The binder covers a largely nonpolar surface on a thioredoxin family protein from Microbacteriaceae, formed by the target's C-terminal helix, the end of an earlier helix and the adjoining loops. All structures and outcomes described here are computed, and none comes from an experiment.

Target sequence: MKLLFFASSFCEPCIQTRAVLDQASTLVPALTIAELDAVSHEAEAERAGIRSTPTVIVLDQDDAEVFRAEGVPTLNQVLVALAKAV

Starting sequence of the 85-residue minibinder: GPPIRNLIVVLDDDENDEVVVLFVEYELDENGKVVVRSASRMVDDDGVQVEIDKDDELWQLVEELLNELDPERVPSANIMRFRIR

Predicted complex (target, then binder):
Amino acid sequence: MKLLFFASSFCEPCIQTRAVLDQASTLVPALTIAELDAVSHEAEAERAGIRSTPTVIVLDQDDAEVFRAEGVPTLNQVLVALAKAV
Amino acid sequence: GPPIRNLIVVLDDDENDEVVVLFVEYELDENGKVVVRSASRMVDDDGVQVEIDKDDELWQLVEELLNELDPERVPSANIMRFRIR
Repeated sequence: MKLLFFASSFCEPCIQTRAVLDQASTLVPALTIAELDAVSHEAEAERAGIRSTPTVIVLDQDDAEVFRAEGVPTLNQVLVALAKAV
Repeated sequence: GPPIRNLIVVLDDDENDEVVVLFVEYELDENGKVVVRSASRMVDDDGVQVEIDKDDELWQLVEELLNELDPERVPSANIMRFRIR
């Protein structure tokens, strides 16, 4: 299962989000996280419909989006989304 | 056989918009059956857990659900989801 994390520089909510995702990664070793700077990866951010940072997207095995959060997600939200993506 | 294993179990009741997240420790017995050794329930958004015991219906349900799967699926997973009514 994969998770896309769109972030930017000088973004306090992105720091908080990274902490949540680190916790999720510890709990779910099979999780693959790709952190993308939304400015440096503008084309990717546009294709994903990113409107703000942080944005977290969870993809299933077929790369279909099963969850999206704009803002800081809770650990509960992330774990539930990962369970849907298996 | 391998030692104690960890699994996150999400029980999802879509009809009532209820979700339970459980942190389960289990082992496989000599017959390949899942034996739950401990379980805790996530009780808030931030990962606070409260232990449950064998008398809890969630413990019994999870053990039953895990044993209904193909034996190879459980040890290959870190997290699983079951839809419940």

The binder meets this surface mainly with its strands. Its Ile8 and Phe23 rest on target Leu27, while its Val10, Val19, Met42, Ile79 and Arg81 lie along the target helix from Leu75 to Lys84. Two binder loop residues add hydrogen bonds: Asp45 to the backbone of target Leu75 and Asn76, and Asn78 to that of target Ala30. Each mutant is made from, and compared with, the best binder so far, called the reference.

## Mutant 1: N78S and R81L

N78S with R81L is a probable improvement in modelled binding. Binder Asn78 lies against target Val28 and Pro29 and bonds to Ala30, whereas serine only grazes them. Binder Leu81 keeps the arginine's contacts with target Ala83 and Lys84. Removing a positive charge beside that lysine may help, though the edits are not separated. Both are carried forward in the new reference.

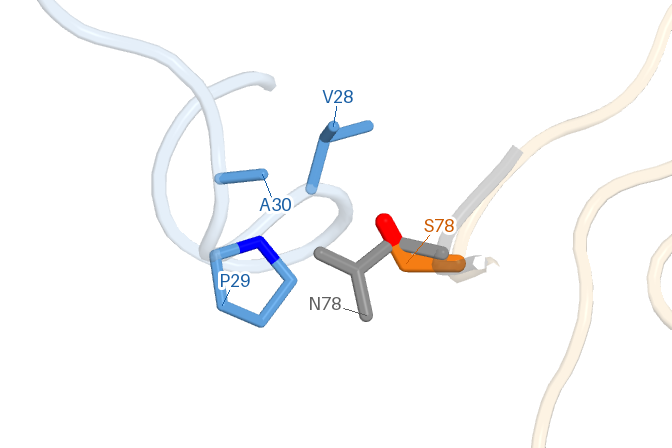
N78S beside target Val28, Pro29 and Ala30, with the old side chain gray, the new one orange and target residues blue. These views use one predicted model apiece and draw its polar contacts as dashes; only those that persist from model to model count as bonds in the text.

## Mutant 2: D46A and I79T

D46A with I79T seems to hurt predicted binding severely. Binder Ile79, on the fifth strand, sits against target Met1, Val28, Leu79, Leu82 and Ala83, while binder Asp46 only skims target Gln23 and Leu75. The mutant cannot be placed reliably on the target. A threonine hydroxyl plausibly suits the nonpolar patch poorly.

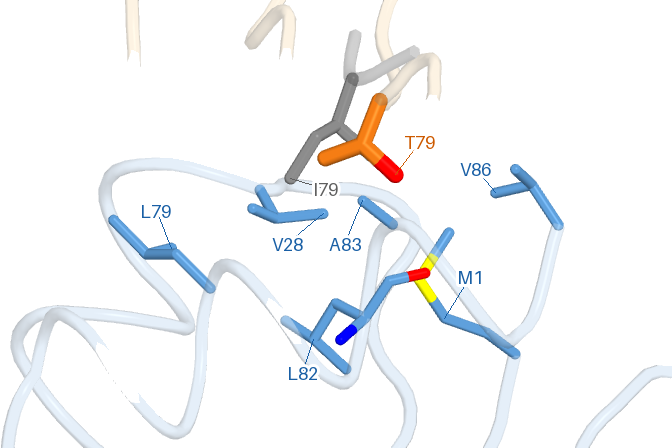
I79T among target Met1, Val28, Leu79, Leu82 and Ala83.

## Mutant 3: D12E and L81M

For D12E with L81M, the computed verdict is neutral for binding. Methionine covers target Ala83 and Lys84 as leucine does, and either acid at binder position 12 hardly reaches that lysine. Both edits conserve side-chain character, which may explain the tolerance. Neither is kept.

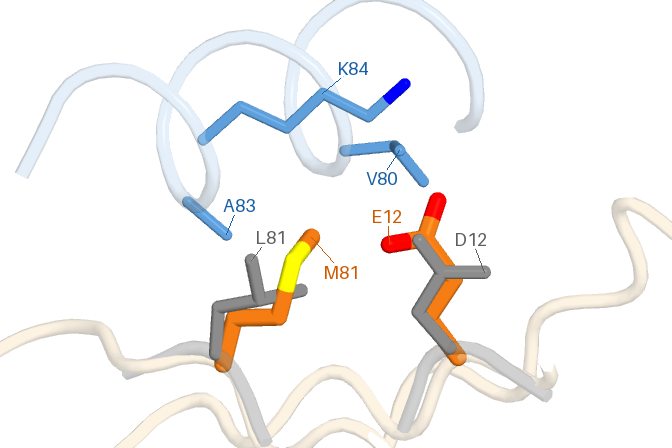
L81M and D12E near target Val80, Ala83 and Lys84.

## Mutant 4: D12L and M42Q

The D12L and M42Q mutant is predicted to bind far more weakly than the reference. Binder position 12 stays marginal. On the third strand, binder Met42 lies against target Leu75 and Asn76; glutamine touches and hydrogen-bonds to Asn76 but leaves Leu75. The new polar bond apparently does not offset the cost of the pair.

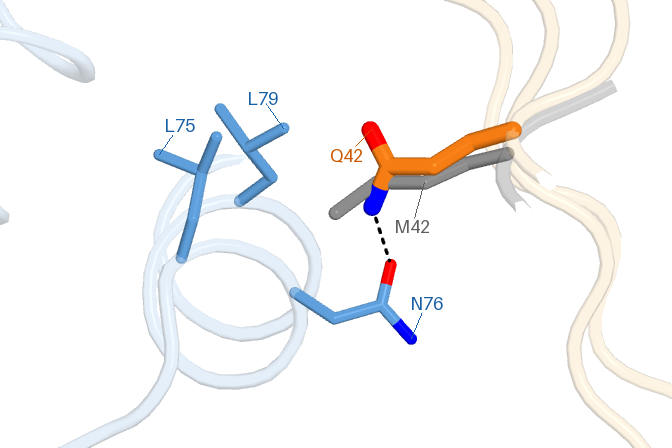
M42Q beside target Leu75, Asn76 and Leu79.

## Mutant 5: I8F and F23K

I8F with F23K probably impairs modelled binding. Binder Phe8 reaches target Leu79 as well as Leu27, but binder Lys23 gives up the contact with Leu27. Elsewhere, binder Val21 settles against target Asn76 and Leu79, and binder Met42 trades its packing for a backbone hydrogen bond to target Asn76. Added bulk or a charge near the leucines could be responsible.

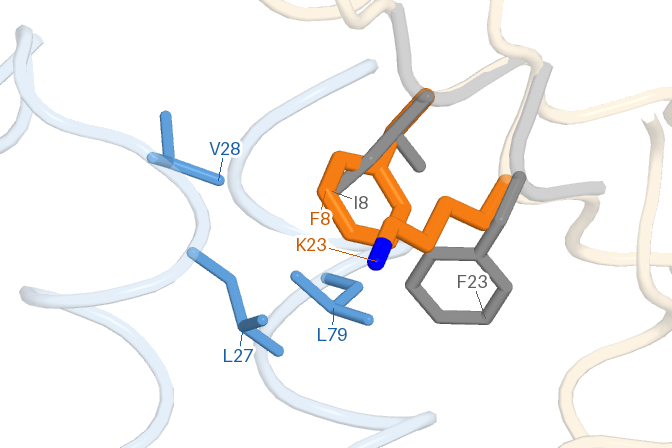
I8F and F23K near target Leu27, Val28 and Leu79.

## Mutant 6: F23I and I79A

F23I with I79A appears to do great harm to predicted binding. Binder Ile23 no longer holds target Leu27, and binder Ala79 retains only target Ala83 from the patch that isoleucine covers. Both side chains shrink, so lost nonpolar burial is a likely cause.

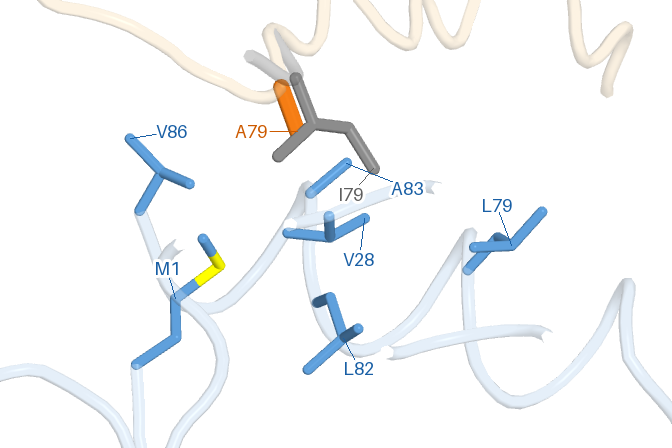
I79A among target Met1, Val28, Leu79, Leu82 and Ala83.

## Mutant 7: I79A and L81V

I79A with L81V is computed to be strongly destabilizing for binding. In the reference, these neighbors on one face of the fifth strand together span the target from Val28 to Lys84. Shortening both probably removes much of that cover, although the mutant yields no dependable complex to inspect.

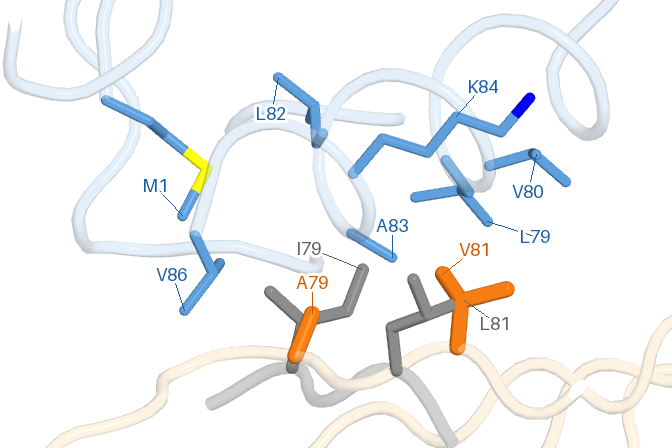
I79A and L81V near target Leu79, Leu82, Ala83 and Lys84.

## Mutant 8: V10F and V21T

With V10F and V21T, expected binding is much weaker than that of the reference. Binder Val10 fits against target Val80 and Ala83, and binder Val21 lightly brushes target Asn76, Leu79 and Val80. The mutant's placement is uncertain. A phenyl ring may be too large for the space between sheet and helix, and threonine may bring unwelcome polarity.

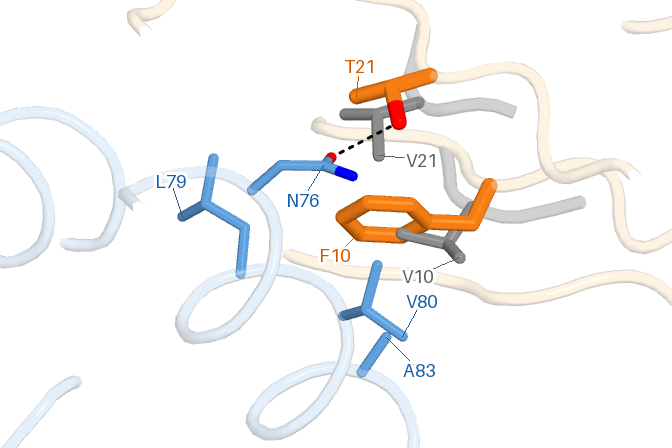
V10F and V21T facing target Asn76, Leu79, Val80 and Ala83.

## Mutant 9: V21L and D45Y

V21L with D45Y is a probable setback for modelled binding. Binder Leu21 makes firmer contact with target Asn76 and Leu79 than valine does. Binder Tyr45, however, loses the aspartate's contact with target Thr74 and its backbone bond to Leu75. Backbone pairing depends on loop shape, which tyrosine may alter.

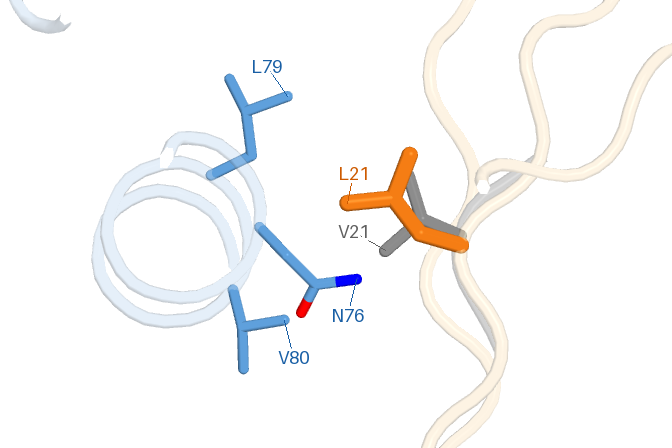
V21L beside target Asn76, Leu79 and Val80.

## Mutant 10: V19L and I79Q

V19L with I79Q seems very damaging to predicted binding. In the reference, binder Val19 touches target Val80, and binder Ile79 covers the patch around target Leu82. No trustworthy arrangement emerges for the mutant. A glutamine amide would presumably shed water there without finding good hydrogen-bond partners.

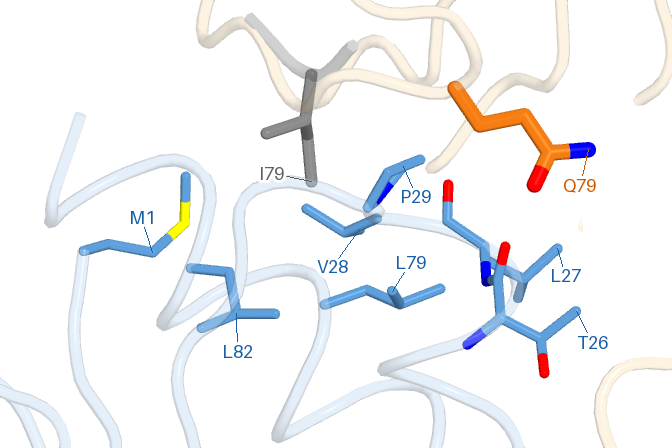
I79Q, laid onto the reference's pose, near target Met1, Leu27, Val28, Leu79 and Leu82.

## Mutant 11: I8M and F23S

The computed effect of I8M with F23S on binding is roughly neutral. Binder Met8 keeps contact with target Leu27, and binder Ser23 loses it. Binder Val21 and Met42 rearrange their contacts as in mutant 5. The ring at position 23 thus looks dispensable, at least alongside these changes. The reference stays as it is.

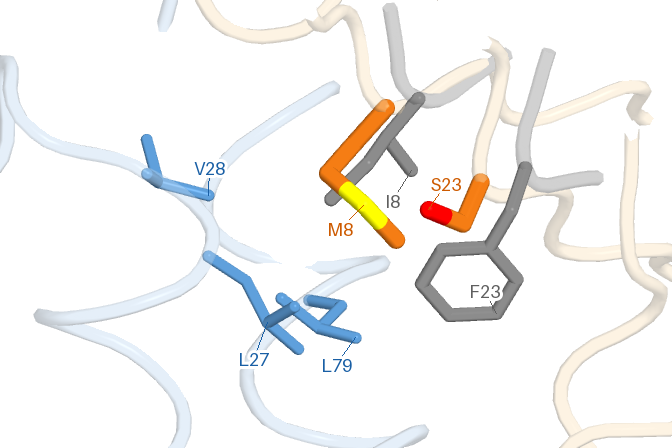
I8M and F23S near target Leu27, Val28 and Leu79.

## Mutant 12: I79R and L81I

The I79R and L81I mutant has far weaker predicted binding than the reference, and its position on the target is unresolved. Isoleucine preserves the nonpolar character facing target Ala83 and Lys84. Arginine brings length and charge to the patch around target Val28 and Leu82, making it the likelier cause.

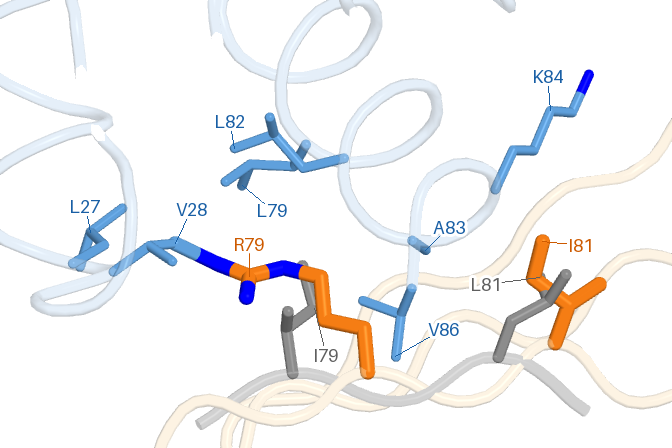
I79R and L81I near target Val28, Leu79, Leu82, Ala83 and Lys84.

## Mutant 13: M42Q and D45S

M42Q with D45S probably brings a large impairment in modelled binding. Binder Gln42 still touches target Asn76, and binder Ser45 still touches target Thr74. Target Leu75, however, loses both the methionine's packing and the loop's backbone hydrogen bond, which suggests a looser hold on the start of the helix.

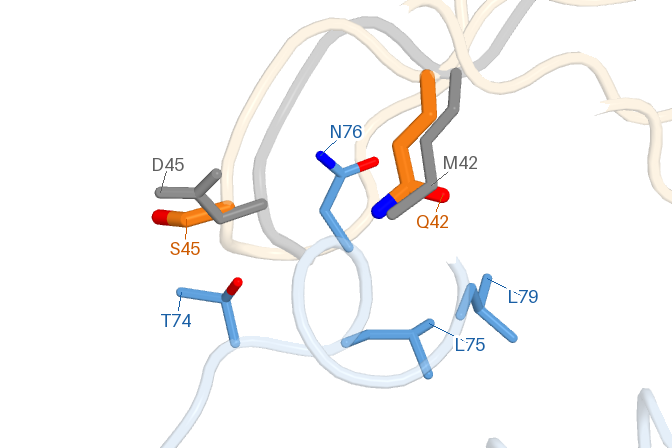
M42Q and D45S beside target Thr74, Leu75, Asn76 and Leu79.

## Mutant 14: D46N and I79F

D46N with I79F appears to reduce predicted binding sharply. Binder Asp46 is peripheral in the reference, whereas binder Ile79 is central, and the mutant gives no credible bound structure. Phenylalanine is nonpolar too, so the patch may select for shape as well, although an effect of the loop edit cannot be excluded.

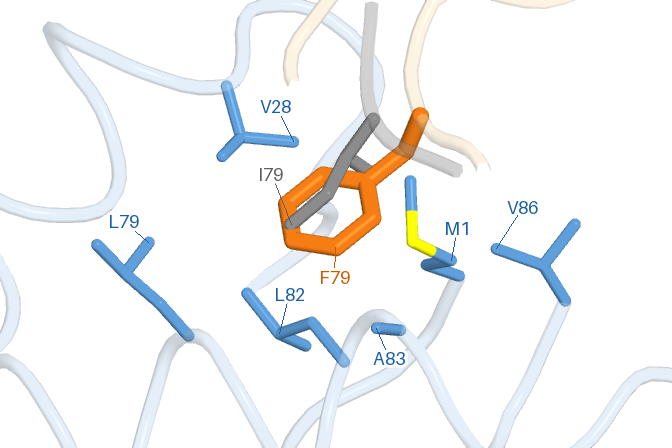
I79F among target Met1, Val28, Leu79, Leu82 and Ala83.

## Mutant 15: V21A and D46P

For V21A with D46P, the prediction is a less stable complex. Both binder positions start with only faint contacts, which dwindle further. Binder Met42 also shifts from target Leu75 and Asn76 to Leu79, and binder Asp45 stops resting on target Thr74. Proline's restricted backbone may reshape the loop and displace these neighbors.

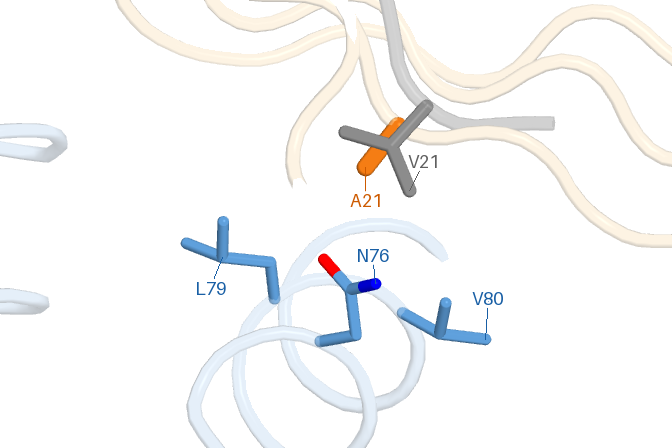
V21A beside target Asn76, Leu79 and Val80.

## Mutant 16: D12P and L81V

With D12P and L81V, computed binding falls far below that of the reference. Both positions lie near target Lys84 in the reference, but the mutant's contacts cannot be assigned reliably. Proline lacks a backbone amide hydrogen and may disrupt the binder's first strand, while valine offers less reach than leucine.

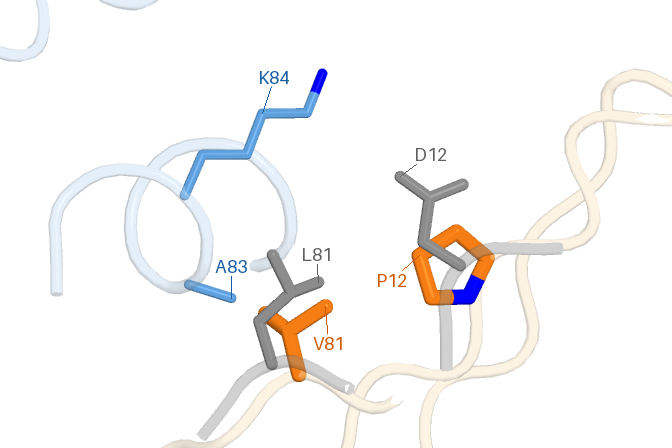
L81V and D12P near target Ala83 and Lys84.

## Mutant 17: I8V and E64R

I8V with E64R is a probable gain in modelled binding. Binder Val8 still rests on target Leu27, and binder Ser78 now sits against target Val28. Position 64, in the binder's helix, has no lasting target contact with either side chain. The smaller valine may allow closer seating, but the contacts do not clearly explain the gain. This mutant becomes the reference.

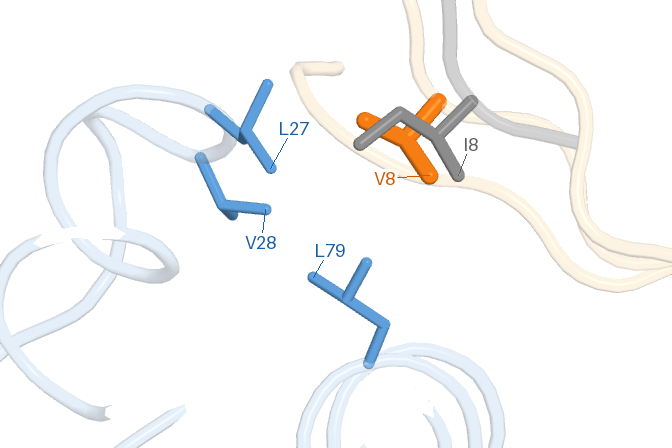
I8V near target Leu27, Val28 and Leu79.

## Mutant 18: G47S and M80G

G47S with M80G seems to weaken predicted binding greatly. Neither position does more than graze the target, before or after. Yet binder Val8 loses target Leu27, and binder Asp45 loses its backbone bonds to target Leu75 and Asn76. The effect is probably indirect: glycine permits loop conformations that serine disfavors, but tends to destabilize a strand.

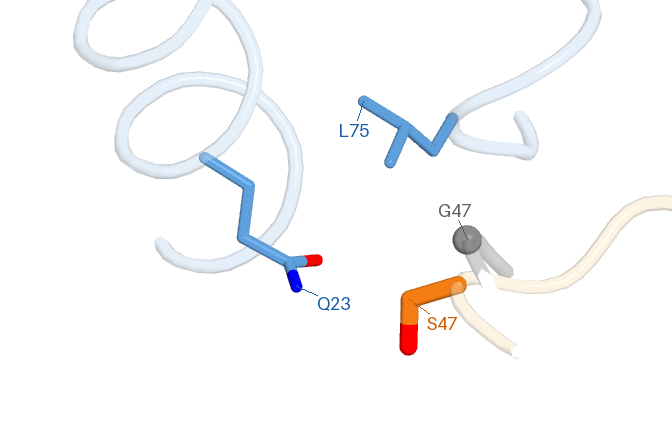
G47S near target Gln23 and Leu75.

## Mutant 19: V19H and R85Q

V19H with R85Q is computed to stabilize binding. On the second strand, binder His19 keeps the valine's contact with target Val80 and adds a hydrogen bond to target Asn76. Binder position 85 makes no persistent contact in either form. The new bond is the most visible explanation, though the change in charge may contribute. Both edits are kept.

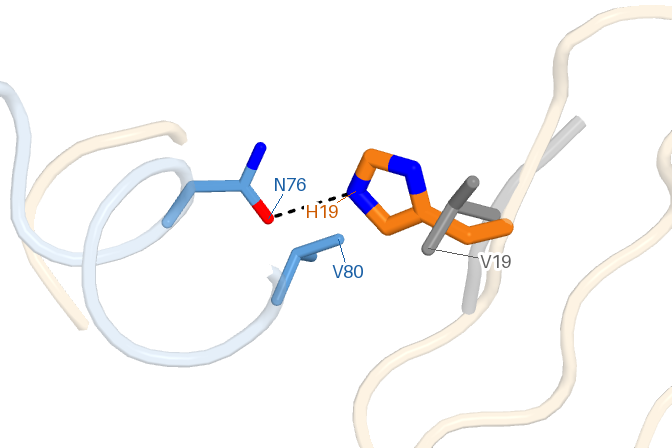
V19H beside target Asn76 and Val80.

## What the target favors

The best design overall is mutant 19, which carries I8V, V19H, E64R, N78S, R81L and R85Q. It is predicted to bind far better than the starting design, and its interface is modelled with confidence.

Final sequence: GPPIRNLVVVLDDDENDEHVVLFVEYELDENGKVVVRSASRMVDDDGVQVEIDKDDELWQLVERLLNELDPERVPSASIMLFRIQ

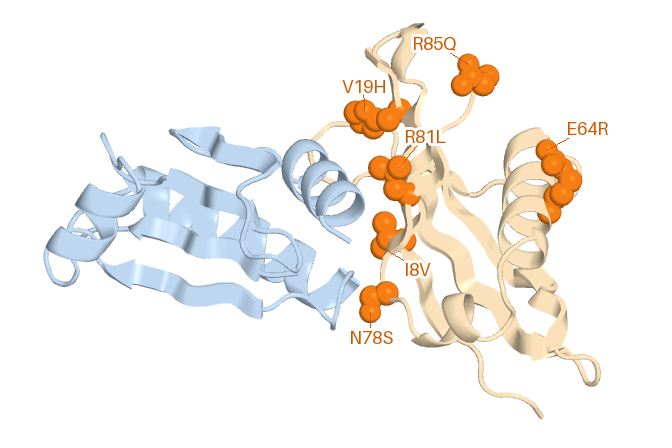
The final complex, with the target pale blue, the binder pale orange and side chains that differ from the start as orange spheres.

The predictions favor a sheet that presents mostly moderate-sized nonpolar side chains to the target's helices, with the caveat that every edit is assessed as part of a pair. The clearest preference is for isoleucine at binder position 79, against target Val28, Leu82 and Ala83. Every mutant with a smaller, polar, charged or aromatic replacement fares far worse.

Around it, the favored binder has valine at position 10 against target Val80 and Ala83, valine at 8 against target Leu27, and leucine or methionine at 81 over target Ala83 and Lys84. Serine suffices at binder position 78, and binder Phe23 appears replaceable in some settings. Toward the start of the target's C-terminal helix, the predictions favor binder His19 bonding to target Asn76, binder Met42 beside target Leu75, and the binder's Asp45 loop pairing with the target backbone.

Edits to avoid, on this evidence, include glutamine at binder position 42, a bulky ring at 10, valine at 81, substitutions in the loop from 45 to 47, and proline or glycine introduced into the interface strands.